Shaping a minibinder for a CdiI immunity protein

The target is a CdiI immunity protein domain-containing protein from Actinomycetes, or possibly one domain of it: MRNRCWAGLGRPGRSALDQVRLFLATLVADASGLDEVRANVARLAEVDPETVERGARALDDLLAAPPADGTLAWLVAWDANTVLDDDTSDTVAAQWLRELAEVLREVLAHVPGLSNKNV

We start from this 93-residue minibinder: EDEKELLIREYLQRLNALYGNVSDEEIEEIISLFRTWRERKELVLRKGGSATPEEIRAERRARRRFKRTFKKYADAADPQDYLAYVNLIKIII

This is the structural model for those sequences.
Amino acid sequence: MRNRCWAGLGRPGRSALDQVRLFLATLVADASGLDEVRANVARLAEVDPETVERGARALDDLLAAPPADGTLAWLVAWDANTVLDDDTSDTVAAQWLRELAEVLREVLAHVPGLSNKNV
Amino acid sequence: EDEKELLIREYLQRLNALYGNVSDEEIEEIISLFRTWRERKELVLRKGGSATPEEIRAERRARRRFKRTFKKYADAADPQDYLAYVNLIKIII
């Protein structure tokens, strides 16, 4: 409601937290693990790499300015639908979120990996 | 929330028109799964911190079942229709 122009000016109109929650709910929560996430994201990156780039940036921003205690652990358990060894630890959740960000960056580095272009 | 159902229905009807890959019965199945998830989500939101672990898991399982059933048809379509699916999920979530 306030503004949705964050993408146009490079300034986030929504918090990094909101952007990460949307990314997790959209591309991560129904996957069986990071391998399936990689496949989903790679397919998206063939046609919309900017959404993947924004997801990676939102993860970095969130991790650089962590939210209230317990929020990262909640994100991974419930928005990402992922069971971690210590599901109450923001430190463990942050590590998993960094691994997710690495997956996104790896996909972006290999765009398009499955495209059968040409001849 | 009726608006979200319309968006889901319109997307799937469009896939059927383009590819013939989703029947009216399958569309209604996905709508039914969406409704089940919405009910569970509303309960958890109403209860907030009072929601039991079982209620939270039921919402999570209903969301997963809805999304995996829906995504199956988007996965079978061209990549541009997969992007359209992703954008729609952002709206309905």

The binder meets the site with its third and fourth helices. The third runs past the target's Trp78, Asn81 and the acidic Asp30 and Glu36. The fourth lies along the target's Arg43 and a largely nonpolar surface that includes Leu22, Thr26, Leu44 and Val47.

Every structure and binding effect here is computed, and nothing has been measured. Each candidate is compared with the baseline, the best design up to that point. The residues we change always belong to the binder, and those they touch belong to the target.

We begin with asparagine in place of Pro79, which sits at the start of the fourth helix against the target's Val47. Predicted binding is greatly reduced. No reliable pose emerges, so we can say little beyond noting that this binder, as it stands, takes the change badly.

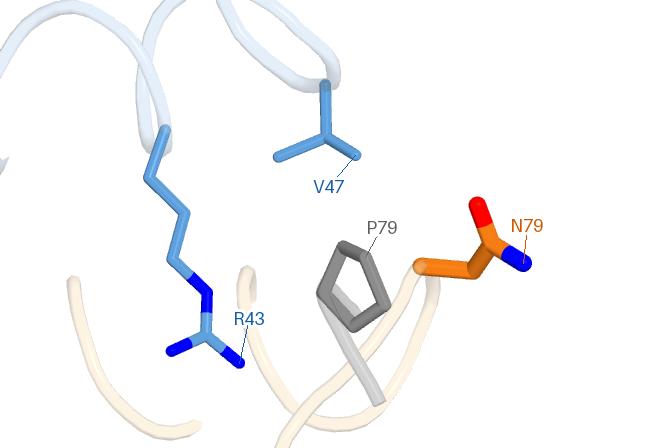
Asparagine (new, orange) in place of Pro79 (old, gray), overlaid on the baseline pose, with the target's Arg43 and Val47 in blue. Each close-up shows one of several predicted models, with close polar atoms joined by dashes; the text counts only contacts that most of the models share.

Next comes phenylalanine in place of Arg60, a third-helix residue that rests on the target's Trp78 and hydrogen-bonds to Asn81. Computed binding goes down. The pose is uncertain, but a plausible reason is that phenylalanine offers a nonpolar surface without arginine's hydrogen bonding.

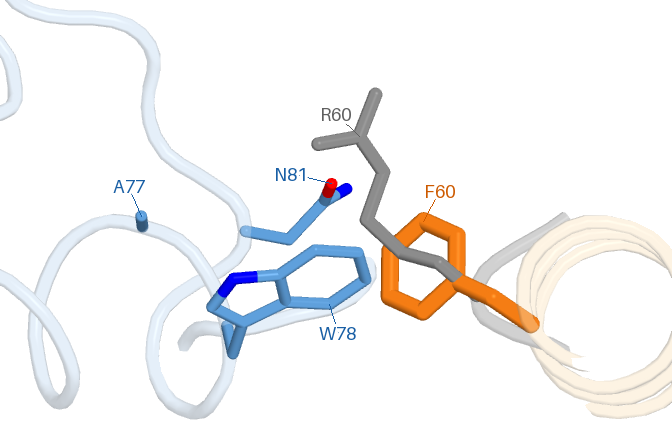
Phenylalanine in place of Arg60, near the target's Ala77, Trp78 and Asn81.

Now take tyrosine in place of that same Arg60, together with serine in place of Leu83, which lies against the target's Val47 and Asp48. The pair is predicted to be severely damaging. We get no dependable pose and cannot divide the blame between the changes.

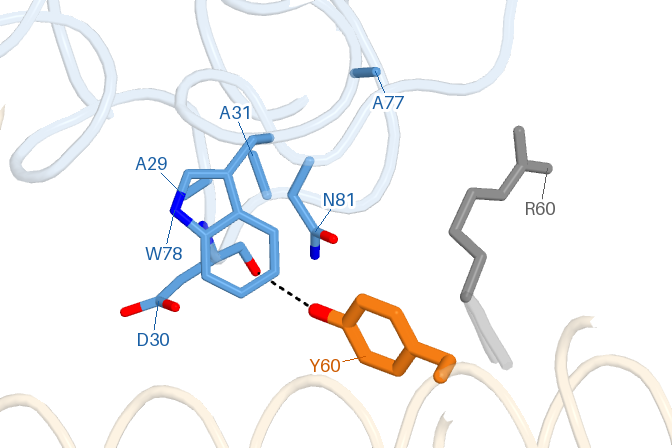
Tyrosine in place of Arg60, with the target's Asp30, Trp78 and Asn81.

Farther along the fourth helix, we try alanine in place of Lys90. The lysine touches the target's Leu22 and Thr26, close to the positive charge of Arg54. Predicted affinity rises, and Ala90 enters the baseline. The alanine nestles against the target's Gly8, Leu9 and Leu22. Nearby, the binder's Val86 gains contact with Leu9, while its Asn87 meets Gly8 and hydrogen-bonds to the Leu9 backbone. Removing a long, positive side chain probably relieves repulsion and lets this target loop approach the helix.

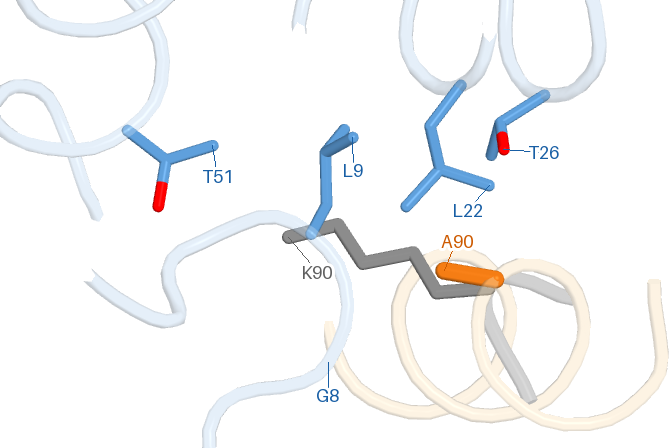
Alanine in place of Lys90, among the target's Gly8, Leu9, Leu22 and Thr26.

What about histidine in place of Asn87, the residue that now holds the target's Gly8 and Leu9? This candidate underperforms in silico. The ring lies against the target's Trp6 and Leu9, but the backbone hydrogen bond is gone. In these surroundings, the new packing apparently fails to make up for it.

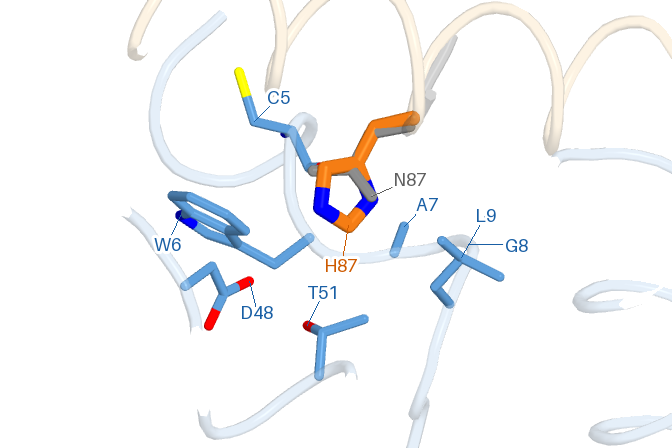
Histidine in place of Asn87, beside the target's Trp6, Gly8 and Leu9.

The next candidate has tyrosine in place of Arg60, histidine in place of Ala74 and asparagine in place of Val86. In the baseline, Arg60 leans on the target's Trp78, Ala74 grazes Arg43, and Val86 sits against Leu9 and Leu27. Computed binding drops steeply. Putting a polar amide between leucines may contribute, but we have no trustworthy pose and no way to single it out.

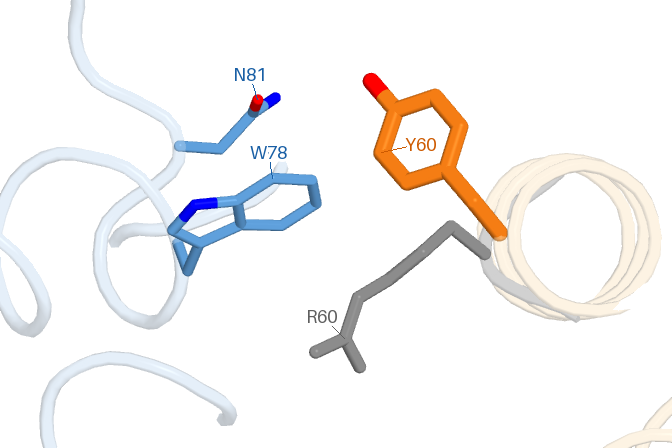
Tyrosine in place of Arg60, overlaid on the baseline pose near the target's Trp78 and Asn81.

Within the third helix, consider glutamine in place of Lys67, glutamate in place of Lys71 and valine in place of Ala74. Lys67 hydrogen-bonds to the backbone of the target's Ala25, Lys71 forms a salt bridge with Glu36, and Ala74 just reaches Arg43. Predicted affinity falls sharply. The pose is unresolved, though removing positive charges and adding a negative one would be expected to suit this acidic patch poorly.

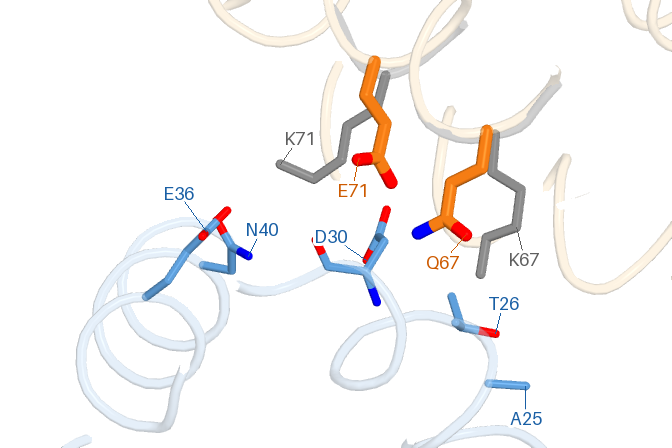
Glutamine in place of Lys67 and glutamate in place of Lys71, overlaid on the baseline pose by the target's Ala25, Asp30 and Glu36.

Another combination puts serine in place of Lys71, valine in place of Tyr85 and glutamate in place of Ile91. Lys71 pairs with the target's Glu36, Tyr85 has no lasting target contact, and Ile91 rests on Trp6 and Gly8. The candidate underperforms badly in silico, with no convincing pose. Losing the salt bridge or putting charge at a nonpolar contact could each be responsible.

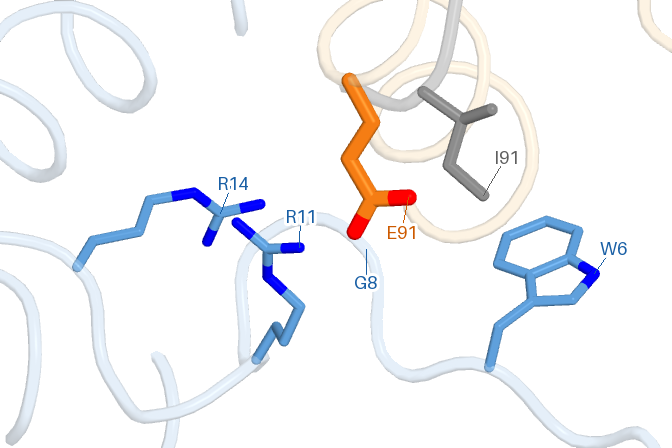
Glutamate in place of Ile91, overlaid on the baseline pose near the target's Trp6, Gly8, Arg11 and Arg14.

We move to glutamine in place of Pro79, tyrosine in place of Asn87 and valine in place of Ile91. The proline brushes the target's Arg43, Glu46 and Val47, the asparagine touches Gly8 and bonds to the Leu9 backbone, and the isoleucine meets Trp6 and Gly8. Predicted binding is much reduced. Both ends of the fourth helix are altered, and without a reliable pose the cause stays open.

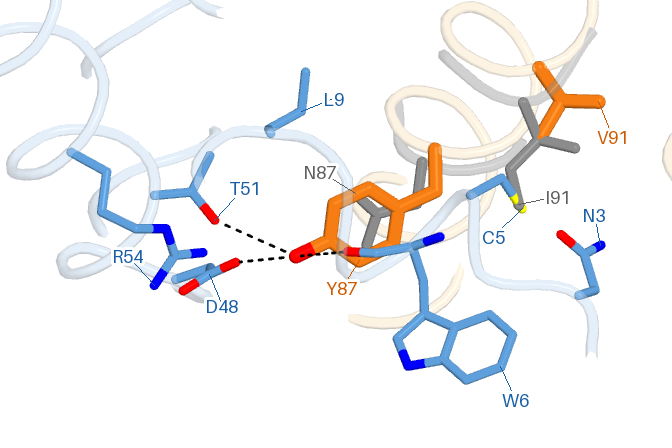
Tyrosine in place of Asn87 and valine in place of Ile91, with the target's Trp6, Leu9 and Asp48.

Suppose we put leucine in place of Lys71, the partner of the target's Glu36, and phenylalanine in place of Ala90, which adjoins Gly8, Leu9 and Leu22. Computed binding goes down. The leucine finds no stable partner. The phenylalanine reaches the target's Leu9, Leu22, Thr26 and Thr51, and the binder's Ile93 picks up Leu22. However, Val86 loses the target's Leu9, and Asn87 loses both its Gly8 contact and its backbone hydrogen bond. The ring may be wedging the loop away, although the missing salt bridge could also explain the decline.

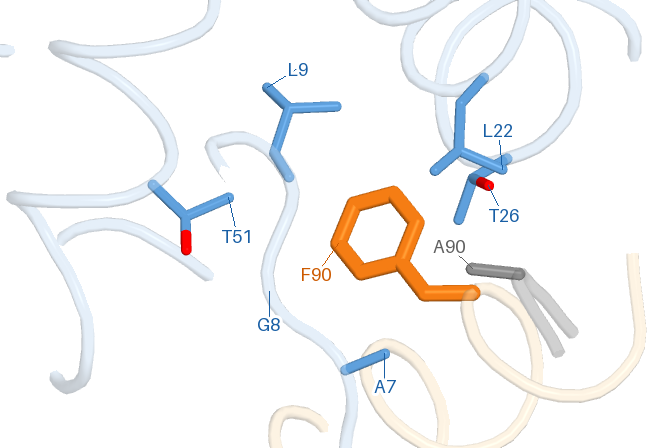
Phenylalanine in place of Ala90, among the target's Gly8, Leu9, Leu22, Thr26 and Thr51.

Phenylalanine in place of Ala90 appears again, now with leucine in place of Arg60 and tryptophan in place of Gln80. The old residues touch, respectively, the target's Gly8, Leu9 and Leu22; its Trp78; and its Val47. The set is predicted to be highly damaging. No credible pose is available to explain why, but simply adding hydrophobic side chains does not help here.

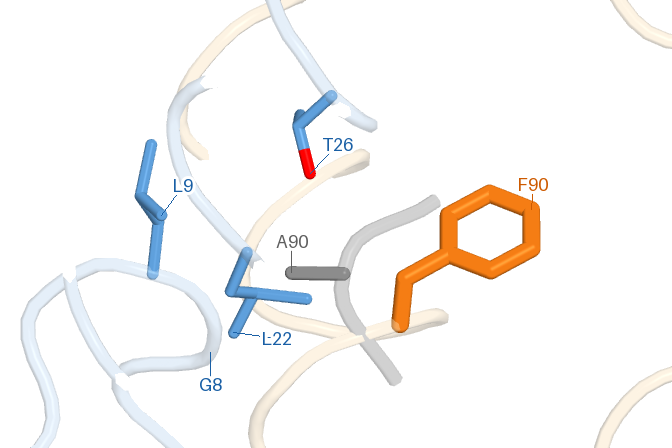
Phenylalanine in place of Ala90, overlaid on the baseline pose by the target's Gly8, Leu9, Leu22 and Thr26.

Here is a single change, tryptophan in place of Pro79, which only skims the target's Arg43, Glu46 and Val47. Predicted affinity falls a long way. The pose is too uncertain to interpret, though a large ring may be hard to accommodate beside these charged side chains.

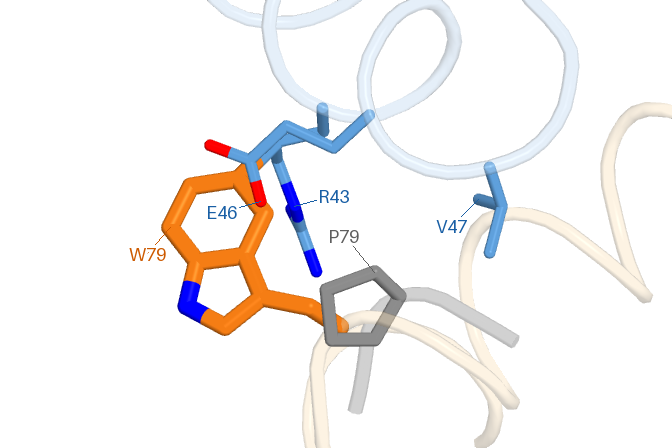
Tryptophan in place of Pro79, near the target's Arg43, Glu46 and Val47.

One turn along, we try leucine in place of Tyr82, whose ring lies against the target's Asn40 and Arg43. Predicted binding is strongly reduced, and no pose can be trusted. A broad aromatic face can support an arginine side chain, and the shorter, branched leucine probably cannot do the same job.

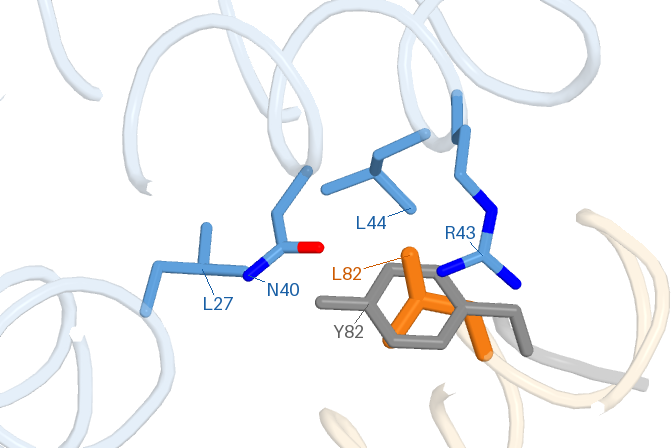
Leucine in place of Tyr82, with the target's Leu27, Asn40, Arg43 and Leu44.

Now we combine histidine in place of Arg64, alanine in place of Leu83 and histidine in place of Asn87. Arg64 has no consistent target contact, Leu83 presses on the target's Leu44, Val47 and Asp48, and Asn87 holds Gly8 and the Leu9 backbone. This candidate outperforms the baseline in silico, and all three changes are kept.

His64 touches and hydrogen-bonds to the target's Asp30, while Ala83 makes only glancing contact with Leu44 and Val47. His87 fits among the target's Trp6, Gly8, Leu9 and Thr51, hydrogen-bonding to both the Leu9 backbone and Asp48. The binder's Ala84 also reaches Trp6. Since His87 alone lowered predicted binding, its surroundings seem to matter. Trimming Leu83 may give the ring room to reach Asp48, but His64 could account for some of the gain too.

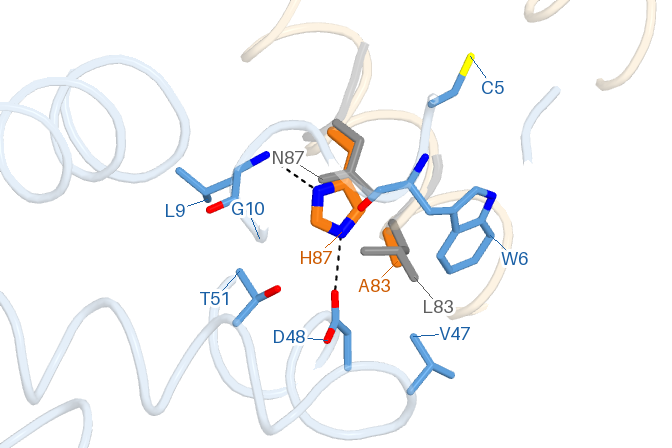
Histidine in place of Asn87 and alanine in place of Leu83, with the target's Trp6, Leu9, Val47, Asp48 and Thr51.

Back on the third helix, we try lysine in place of Arg57, which makes no regular contact with the target. Predicted binding is essentially unchanged, and the baseline stays. The lysine likewise finds no partner, and although the binder's Ala84 loses touch with the target's Trp6, that seems to cost little. Keeping the same charge away from the interface would be expected to have little effect.

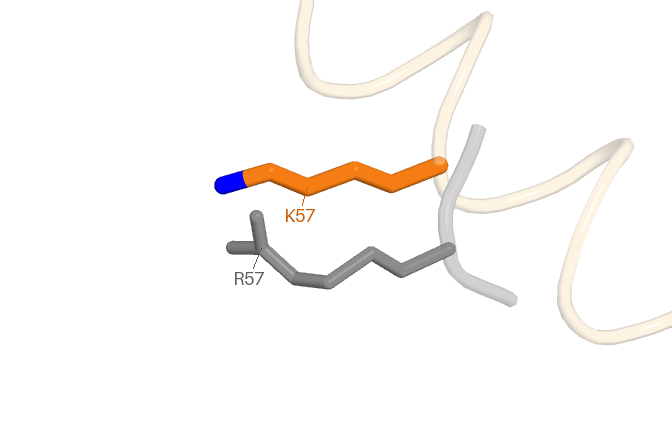
Lysine in place of Arg57, with no target residue near enough to draw.

Then comes arginine in place of Ile56, which rests on the target's Trp78, with asparagine in place of Pro79, which now touches Glu46. Predicted binding is improved, and both changes join the baseline. Arg56 has no persistent target contact, whereas Asn79 lies against the target's Arg43 and hydrogen-bonds to it and to Glu46. The binder's Asp78 gains a backbone hydrogen bond to Arg43, its His64 reaches Asn81, and its Asp75 gives up a salt bridge with Arg43.

An amide can both donate and accept hydrogen bonds, which suits these oppositely charged neighbours. Yet the same asparagine was predicted to be very damaging in the starting binder. Its value presumably depends on Arg56 or on the changes adopted in between, and we cannot tell which.

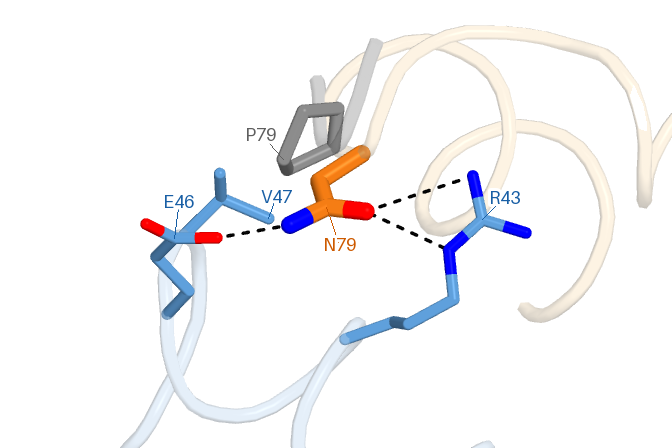
Asparagine in place of Pro79, beside the target's Arg43, Glu46 and Val47.

We also try methionine in place of Ile89, a fourth-helix residue lying on the target's Thr26. The change is predicted to be tolerated, with no clear gain, so the isoleucine stays. Methionine keeps the same contact, suggesting that either nonpolar side chain can serve.

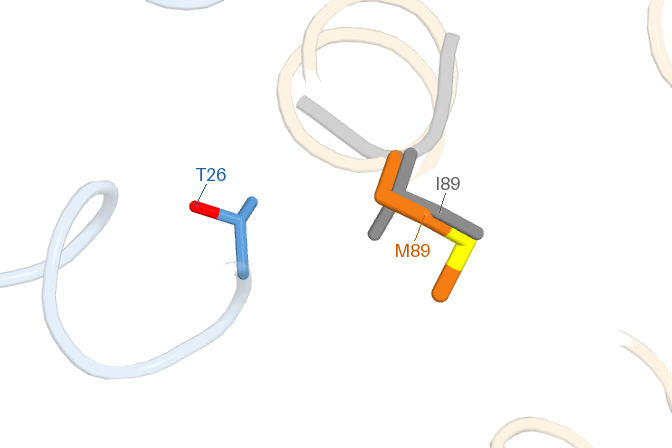
Methionine in place of Ile89, next to the target's Thr26.

The best design overall carries Arg56, His64, Asn79, Ala83, His87 and Ala90. Its predicted binding is greatly improved over the start, and its interface is modelled with confidence.

Its sequence is: EDEKELLIREYLQRLNALYGNVSDEEIEEIISLFRTWRERKELVLRKGGSATPEERRAERRARHRFKRTFKKYADAADNQDYAAYVHLIAIII

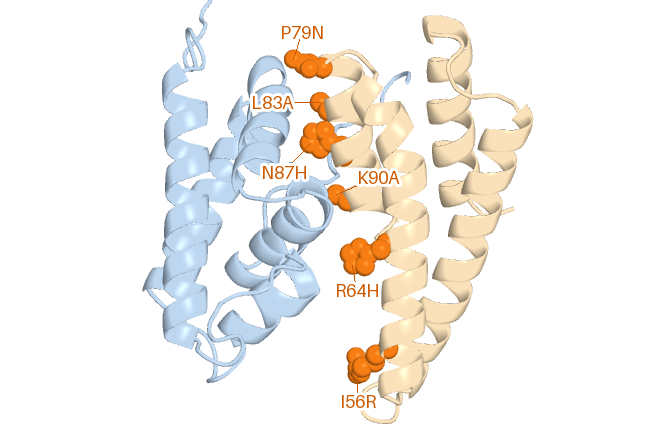
The whole final complex, with the target in pale blue, the binder in pale orange and the side chains that differ from the start as orange spheres.

So what does this target want? Along the binder's third helix, the predictions favor polar and positive side chains: Arg60 against the target's Trp78 and Ala77 backbone, His64 and Lys67 at Asp30, and Lys71 at Glu36. Around the target's Arg43, they favor the binder's aromatic Tyr82 and backbone hydrogen bonds from its Asp75, Ala77 and Asp78, joined by Asn79 in the final context.

Along the rest of the fourth helix, they favor a close, mostly nonpolar fit. The binder's Val86 meets the target's Leu27, isoleucine or methionine at position 89 covers Thr26, and the small Ala90 and Ile91 sit against the loop around Gly8. His87 links that loop to the target's Asp48 when accompanied by Ala83 and His64.

The predictions argue against lysine at binder position 90, phenylalanine at 60, tryptophan at 79 and leucine at 82. With less certainty, because these changes came in groups, they discourage bulk at 90, polar side chains at 86 and 91, and removing the lysines at 67 and 71. They also favor judging changes in context, since His87 and Asn79 each lower predicted binding alone in an earlier baseline, yet both belong to the best design.